User: The target is a bacterial CooT family nickel-binding protein: MCQSTVYLRRDGREEELLRDAILVEPCEGGTRIQGLFEGPQVVPARIAVIDLLKHRVVLEPEPAR

The starting antibody Fv is: VH: QVQLVQSGAEVKKPGASVKVSCKGSGYNFTWDYIHWVRQAPGQRLEWIGEILTRFGKAKYNQKFKGRVTLTVDISASTAYMELSSLRSEDTAVYYCARDPIGYYAVFDIWGQGTLVTVSS VL: DVVMTQSPLSLPVTPGEPASISCRSSQSLLNSDGNNDLNWYLQKPGQSPQLLIYGASNRFSGVPDRFSGSGSGTDFTLKISRVEAEDVGVYYCMQHLQSPYTFGQGTKVEIK

Here is the predicted structure of the unmutated complex.
């Protein structure tokens, strides 16, 4: 399986955003993610960790301005 | 213009339920935590819970566990808070607040508040 | 629950004077990323709360620079360098380090 689980890490906690992610791509406005049976979505957060061994991608917020 | 607009004031009897709506407009409602906070007369603000709009995944202040349900209708850009088994101490102004997931946990936009009065 | 304690609870001020509000938490608000999970809100009379300061010291967009936040760990301060008439209302600190998120009692700032 080439799928990863995408998490949002905020305040030392992780929330699962998408299981079975097949695309994780930086883009304007944040990070584009796409599940196996869904269209792509743009999450307004940045990629912080890619853990290929554990099939995890961790996104983090940007500072409020 | 980004805003949260809440449903109108409600008067309820003890034991009833109330459902307050919170409609987001002027932005993409998909990737927010919507928080619910209440303020009883003369009391401090009290956090009720949060819901991640994308998945409808909620977390609750354990004080309200079993009586509060948070839901979302993404197609209507609306979050809901339902509080059951009402009692007089639930009389308060109920606020929704936006916490976009791309920010550090801030409540940057608040609804106007909904007064819920519980009286015998 | 993390207990948030504000002082003073009432703060009458003369316009143009500085004001200082203290907020103390029952445990450290420093998260694993090295940031303090402490926000300040202002609730003006008849209005919803509005965000002033996040992360203990960062002014939110559009907030006048007369507002400043400081502190770390368990002790935090909001300062208003020169109070204006529009600054009256109740100021709340809030922690978001752990659930449930909790607020201080509020500090009522009013013109004497």
């Amino acid at each position: 399986m080439c799928q990863s689980t995408v998490y949002l890490r905020r305040d030392g906690r992780e929330e699962e955003l998408l299981r079975d992610a097949i695309l994780v791509e930086p883009c304007e406005g944040g990070t584009r993610i796409q599940g196996l049976f869904e269209g792509p979505q743009v999450v307004p957060a940045r990629i912080a960790v890619i853990d290929l061994l554990k099939h995890r991608v961790v996104l983090e917020p940007e500072p409020a301005r | 213009q980004v805003q949260l607009v809440q449903s109108g004031a409600e008067v309820k009897k003890p034991g009833a339920s109330v459902k307050v709506s919170c409609k987001g407009s002027g932005y993409n409602f998909t990737w927010d935590y919507i928080h619910w906070v209440r303020q009883a007369p003369g009391q401090r603000l009290e956090w009720i819970g949060e819901i991640l709009t994308r998945f409808g995944k909620a977390k609750y202040n354990q004080k309200f566990k079993g009586r509060v349900t948070l839901t979302v209708d993404i197609s209507a850009s609306t979050a809901y808070m339902e509080l059951s088994s009402l009692r007089s101490e639930d009389t308060a102004v109920y606020y929704c607040a936006r916490d976009p997931i791309g920010y550090y946990a801030v409540f940057d936009i608040w609804g106007q508040g909904t007064l819920v009065t519980v009286s015998s | 629950d993390v207990v948030m304690t504000q002082s003073p609870l009432s703060l009458p001020v003369t316009p143009g004077e500085p004001a200082s509000i203290s907020c103390r938490s029952s445990q450290s608000l420093l998260n694993s990323d090295g940031n303090n999970d402490l926000n300040w809100y202002l609730q003006k009379p008849g209005q919803s709360p509005q965000l002033l300061i996040y992360g203990a010291s960062n002014r939110f967009s559009g907030v006048p620079d007369r507002f400043s936040g400081s502190g770390s760990g368990t002790d935090f301060t909001l300062k208003i360098s020169r109070v204006e008439a529009e600054d009256v209302g109740v100021y709340y600190c809030m922690q978001h380090l752990q659930s449930p998120y909790t607020f201080g009692q509020g500090t009522k700032v009013e013109i004497k």

Expert: Every structure here, and every gain, loss or lack of change in binding, is a computational estimate rather than a measurement.

User: Numbering each chain sequentially, the first design combines H:L52H and H:R54K. H:Leu52 grazes target Leu17, while H:Arg54 forms a salt bridge with target Glu38 and a hydrogen bond with Gln41. Which binds more strongly, this or the starting antibody?

Expert: The starting antibody is predicted to bind more strongly and remains the current lead. The variant has no reliable pose. Lysine may not reproduce arginine's polar contacts, but either replacement could be responsible.

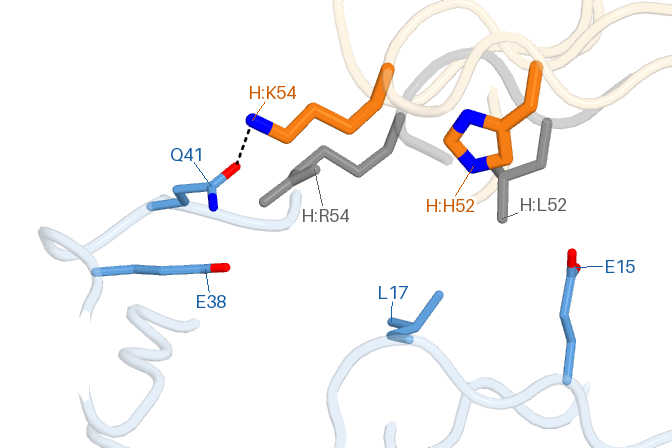
H:L52H and H:R54K near target Leu17, Glu38 and Gln41, with old side chains gray, new ones orange and target residues blue. Throughout, dashed lines are the polar contacts of just the one model drawn; the text counts only contacts that most of the models share.

User: L:Ser61 only brushes target Arg65. After L:S61E, how well does the antibody bind?

Expert: About as well as before, by prediction, so the current lead stays. The glutamate finds no stable partner, and some contacts with target Glu62 and Ala64 disappear elsewhere. This position seems too peripheral for a useful salt bridge.

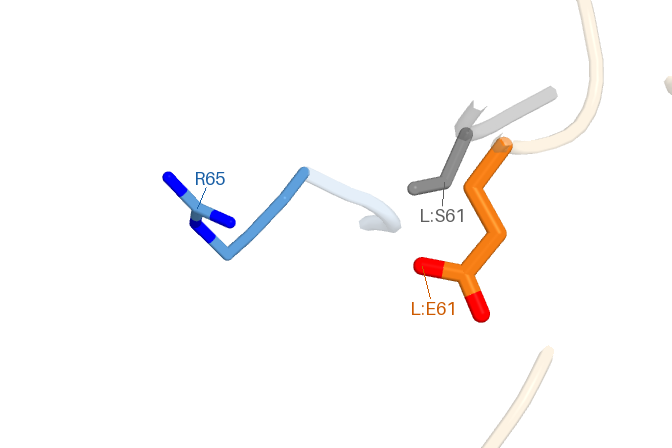
L:S61E with target Arg65.

User: H:Trp31 lies against target Leu17, Gln41, Val43 and Pro44 and hydrogen-bonds to the Val42 backbone. H:Ile101 touches target Leu8 and Pro44. Is H:W31N with H:I101Y bad news for binding?

Expert: Yes, predicted binding suffers badly, and no dependable pose emerges. Both replacements add polarity at a largely hydrophobic patch, which may explain the loss.

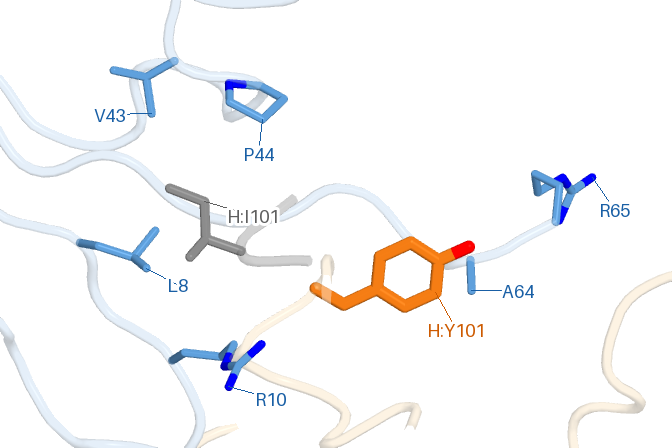
H:I101Y laid onto the earlier pose, near target Leu8, Val43 and Pro44.

User: H:Tyr104 rests on target Pro61, Glu62 and Pro63, and L:His96 hydrogen-bonds to target Asp11. Do H:Y104I and L:H96Y make the antibody less effective?

Expert: Yes, it is predicted to bind less effectively. Its placement is uncertain, so contacts cannot show whether the lost tyrosine ring or the replaced histidine matters more.

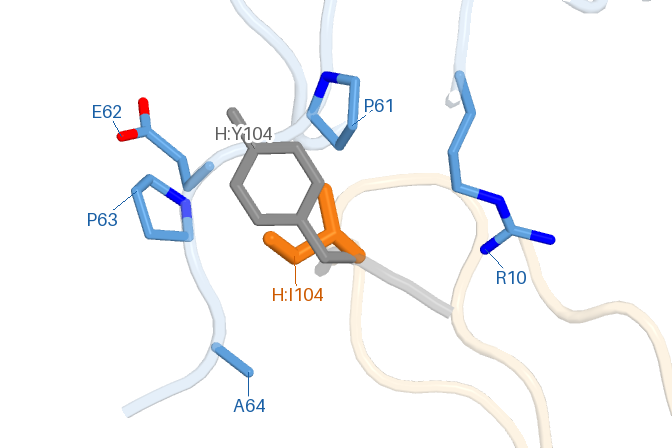
H:Y104I near target Pro61, Glu62 and Pro63.

User: H:Tyr33 leans against target Arg10. Is binding gained or reduced with H:Y33D?

Expert: Greatly reduced in the prediction, with no settled pose. Although aspartate complements arginine's charge, it probably cannot replace the broad packing surface of a ring.

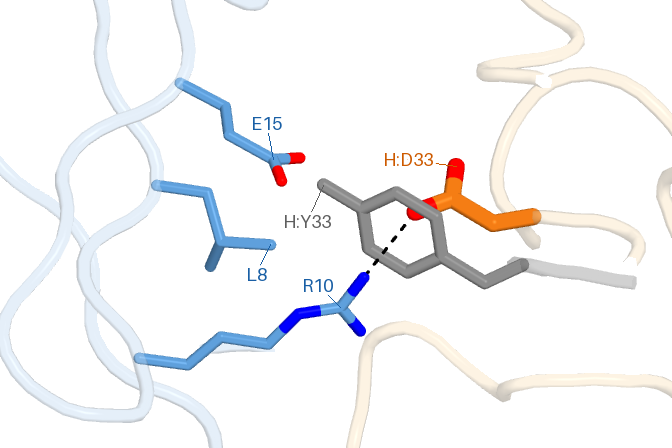
H:Y33D with target Leu8, Arg10 and Glu15.

User: H:Asp99 forms a salt bridge with target Arg10, and H:Gly102 shares a backbone hydrogen bond with target Glu62. Are H:D99K and H:G102V tolerated without loss of affinity?

Expert: No, computed affinity falls sharply, and the complex cannot be modelled reliably. Reversing the charge facing Arg10 is a plausible cause, though the valine's effect is not separated.

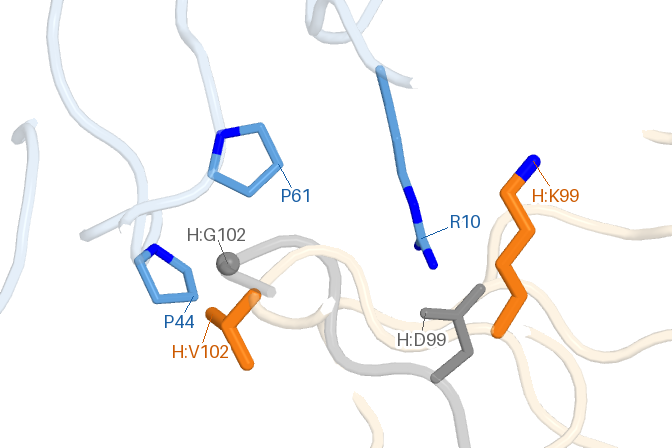
H:D99K and H:G102V with target Arg10, Pro44 and Pro61.

User: H:Y33R also replaces the ring against target Arg10. Which binds more strongly, this design or the current lead?

Expert: The current lead, by a wide predicted margin. The variant lacks a trustworthy pose. Repulsion from Arg10 may contribute, but since both charges fare badly here, losing the ring is the likelier shared cause.

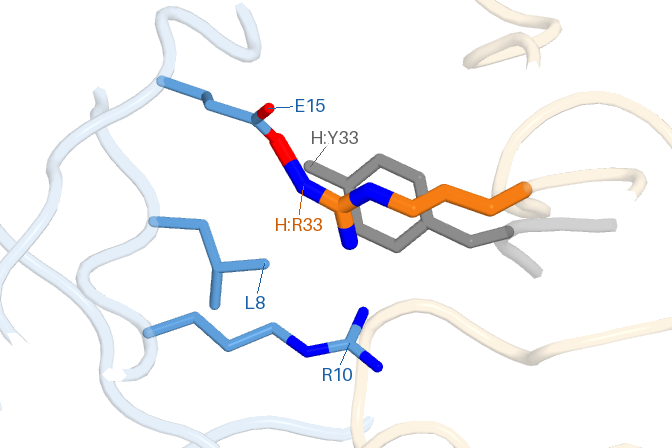
H:Y33R with target Leu8, Arg10 and Glu15.

User: H:Gly102 bonds to the target's Glu62 backbone, and H:Tyr104 covers target Pro61 through Pro63. How well does a design with H:G102F and H:Y104V bind?

Expert: It is expected to bind about as well as before, and neither replacement is kept. H:Phe102 nestles against target Leu8, Leu17, Val43, Pro44 and Ala45, while H:Val104 hardly reaches the target. H:Trp31 and H:Arg54 lose hydrogen bonds, so the new hydrophobic packing may merely offset the losses.

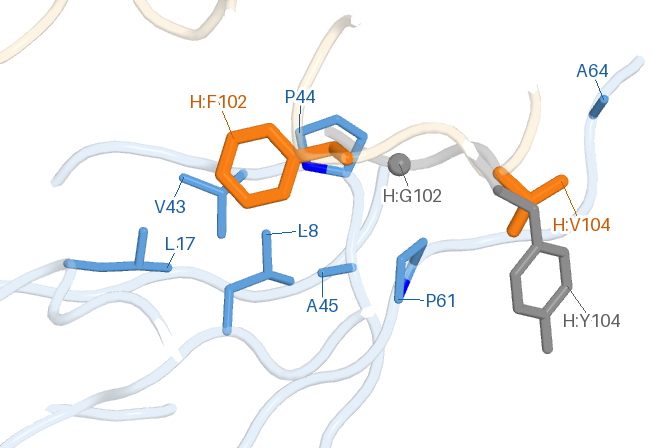
H:G102F and H:Y104V with target Leu8, Leu17, Val43, Pro44 and Pro61.

User: Do H:Y33Q and H:Y104W, replacing the tyrosines on target Arg10 and on Pro61 through Pro63, make binding less effective?

Expert: Yes, far less effective, as modelled, with no convincing pose. That fits a need for the H:Tyr33 ring, although the bulkier tryptophan may contribute.

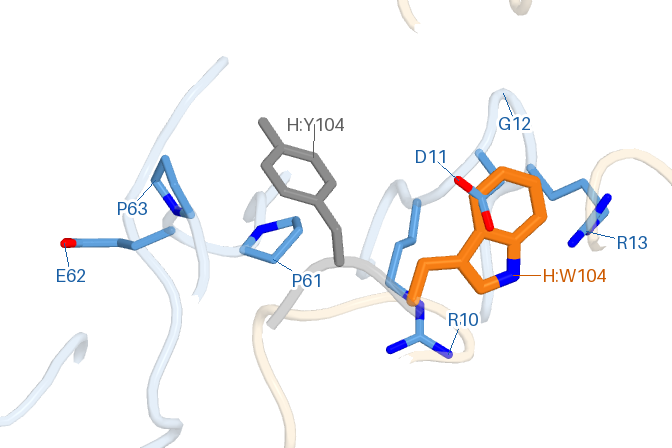
H:Y104W laid onto the earlier pose, with target Arg10 through Arg13 and Pro61 through Pro63.

User: H:Ile101 touches target Leu8 and Pro44, while H:Ala105 scarcely reaches target Arg10 and Asp11. Is binding gained or reduced with H:I101F and H:A105R?

Expert: Gained, according to the prediction, and this becomes the current lead. H:Phe101 keeps the old contacts and adds target Val43 and Pro61. H:Arg105 lies along target Arg10 and forms a salt bridge with Asp11. Fuller hydrophobic packing and the new charge pair probably outweigh repulsion from target Arg10 and Arg13, though neither replacement can take sole credit.

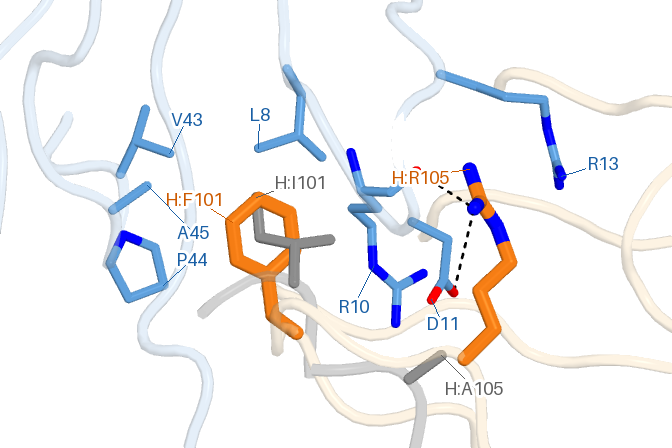
H:I101F and H:A105R with target Leu8, Arg10, Asp11, Val43 and Pro44.

User: L:Ser99 has no lasting contact with the target. Is L:S99R tolerated without loss of affinity?

Expert: Yes, and predicted affinity even improves, so it joins the current lead. L:Arg99 forms a salt bridge with target Glu15, despite sitting near Arg13. Its length and charge likely let it engage a partner that serine cannot reach.

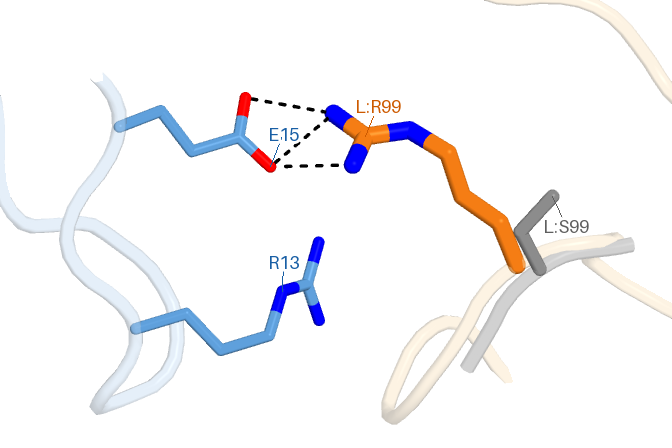
L:S99R with target Arg13 and Glu15.

User: L:Asn31 sits against target Asp11. Which binds more strongly, L:N31Y or the current lead?

Expert: The current lead has the stronger computed binding. L:Tyr31 contacts target Gly12 and Arg13, but L:Ser32 loses its hydrogen bonds to target Arg9 and Gly12, and L:Asp33 loses its salt bridge to Arg9. The larger ring appears to disrupt its neighbors' polar network.

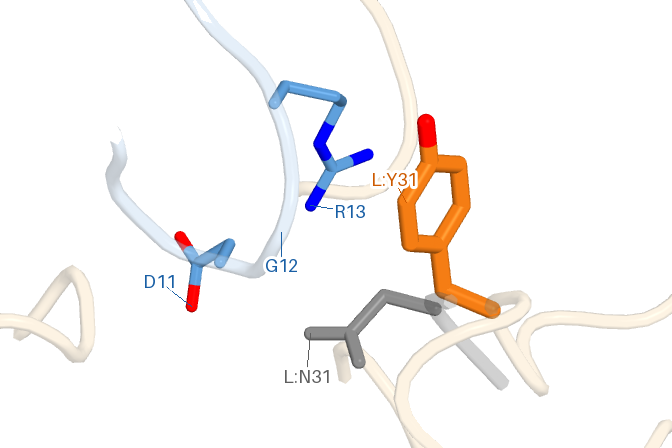
L:N31Y with target Asp11, Gly12 and Arg13.

User: H:Arg105 lies along target Arg10 and pairs with Asp11. After H:R105G, how well does the antibody bind?

Expert: Much less well, by prediction, so the arginine stays. No clear pose emerges. Glycine cannot supply the salt bridge or side-chain packing, and it may also loosen the loop.

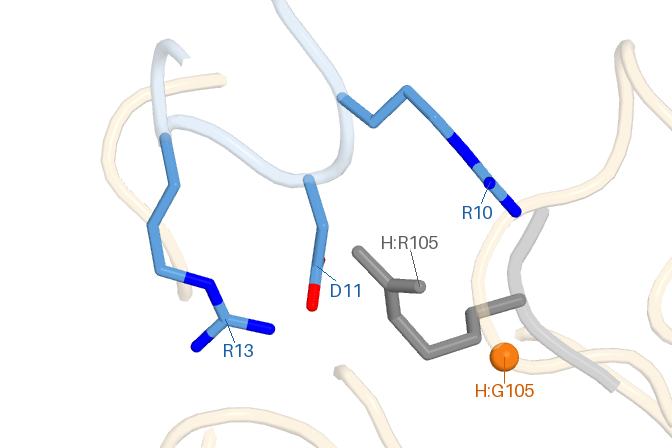
H:R105G with target Arg10, Asp11 and Arg13.

User: H:Ala58 has no stable target contact, and the H:Gly102 backbone now hydrogen-bonds to target Arg10. Are H:A58T and H:G102N bad news?

Expert: No, good news: predicted binding rises, and both enter the current lead. H:Asn102 keeps the backbone bond and also touches target Ala64, while H:Thr58 still has no steady partner. Elsewhere, H:Lys57 trades a bond to the target's Glu16 backbone for packing against Leu17, and H:Tyr103 meets target Glu60. The added packing may explain the gain, but the replacements' shares are unknown.

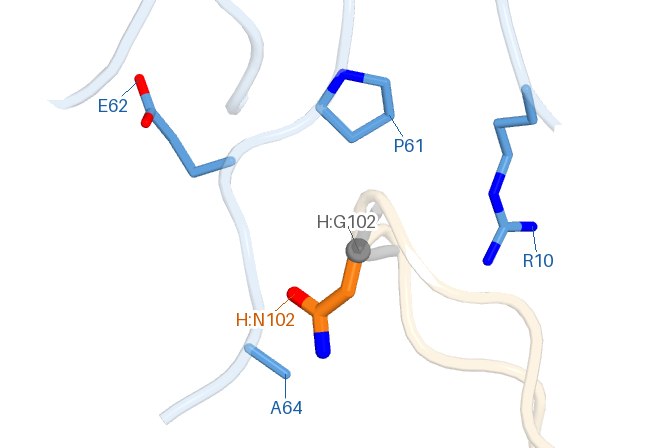
H:G102N with target Arg10, Pro61, Glu62 and Ala64.

User: H:Asp99 pairs with target Arg10, and the L:Leu97 backbone hydrogen-bonds to target Arg13. Are H:D99K and L:L97Q tolerated?

Expert: No, a large loss of affinity is predicted, and the pose is unresolved. Glutamine could in principle keep a backbone bond, and both designs containing H:D99K fare badly. That points to the charge reversal, although it is never tested alone.

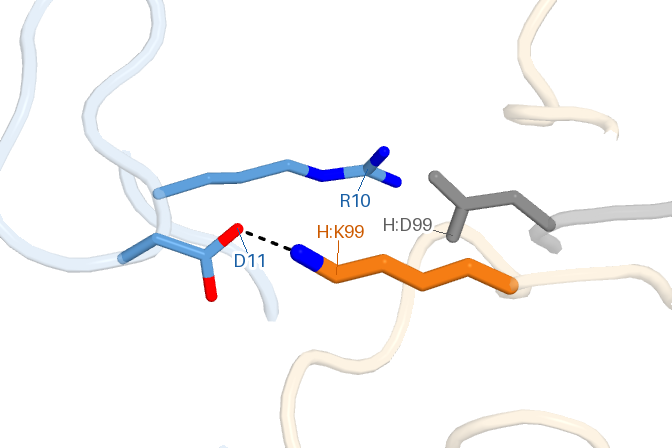
H:D99K with target Arg10 and Asp11.

User: Which design is best overall?

Expert: The one carrying H:A58T, H:I101F, H:G102N, H:A105R and L:S99R. It is predicted to bind far better than the starting antibody, with a confidently modelled interface.

Its sequence is: VH: QVQLVQSGAEVKKPGASVKVSCKGSGYNFTWDYIHWVRQAPGQRLEWIGEILTRFGKTKYNQKFKGRVTLTVDISASTAYMELSSLRSEDTAVYYCARDPFNYYRVFDIWGQGTLVTVSS VL: DVVMTQSPLSLPVTPGEPASISCRSSQSLLNSDGNNDLNWYLQKPGQSPQLLIYGASNRFSGVPDRFSGSGSGTDFTLKISRVEAEDVGVYYCMQHLQRPYTFGQGTKVEIK

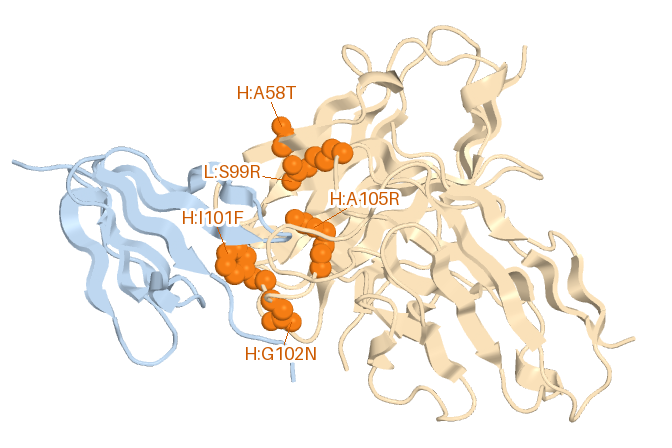
The whole final complex, with the target pale blue, the antibody pale orange and side chains that differ from the start as orange spheres.

User: What does this target want from a binder?

Expert: The predictions favor aromatic side chains on its hydrophobic patch: H:Trp31 and H:Phe101 over target Val43 and Pro44, and H:Tyr33, which ends up against target Leu8. They also favor matched charges, with H:Asp99 facing target Arg10, H:Arg105 facing Asp11 and L:Arg99 facing Glu15. Compact polar residues at L:Asn31, L:Ser32 and L:Asp33 suit the target's Arg9 to Gly12 stretch, while H:102 accepts varied side chains.

They disfavor a charged replacement for H:Tyr33, glycine at H:105 and a bulky ring at L:31. Less certainly, because the evidence comes from paired replacements, they also argue against shrinking H:Trp31 or putting a positive charge at H:99.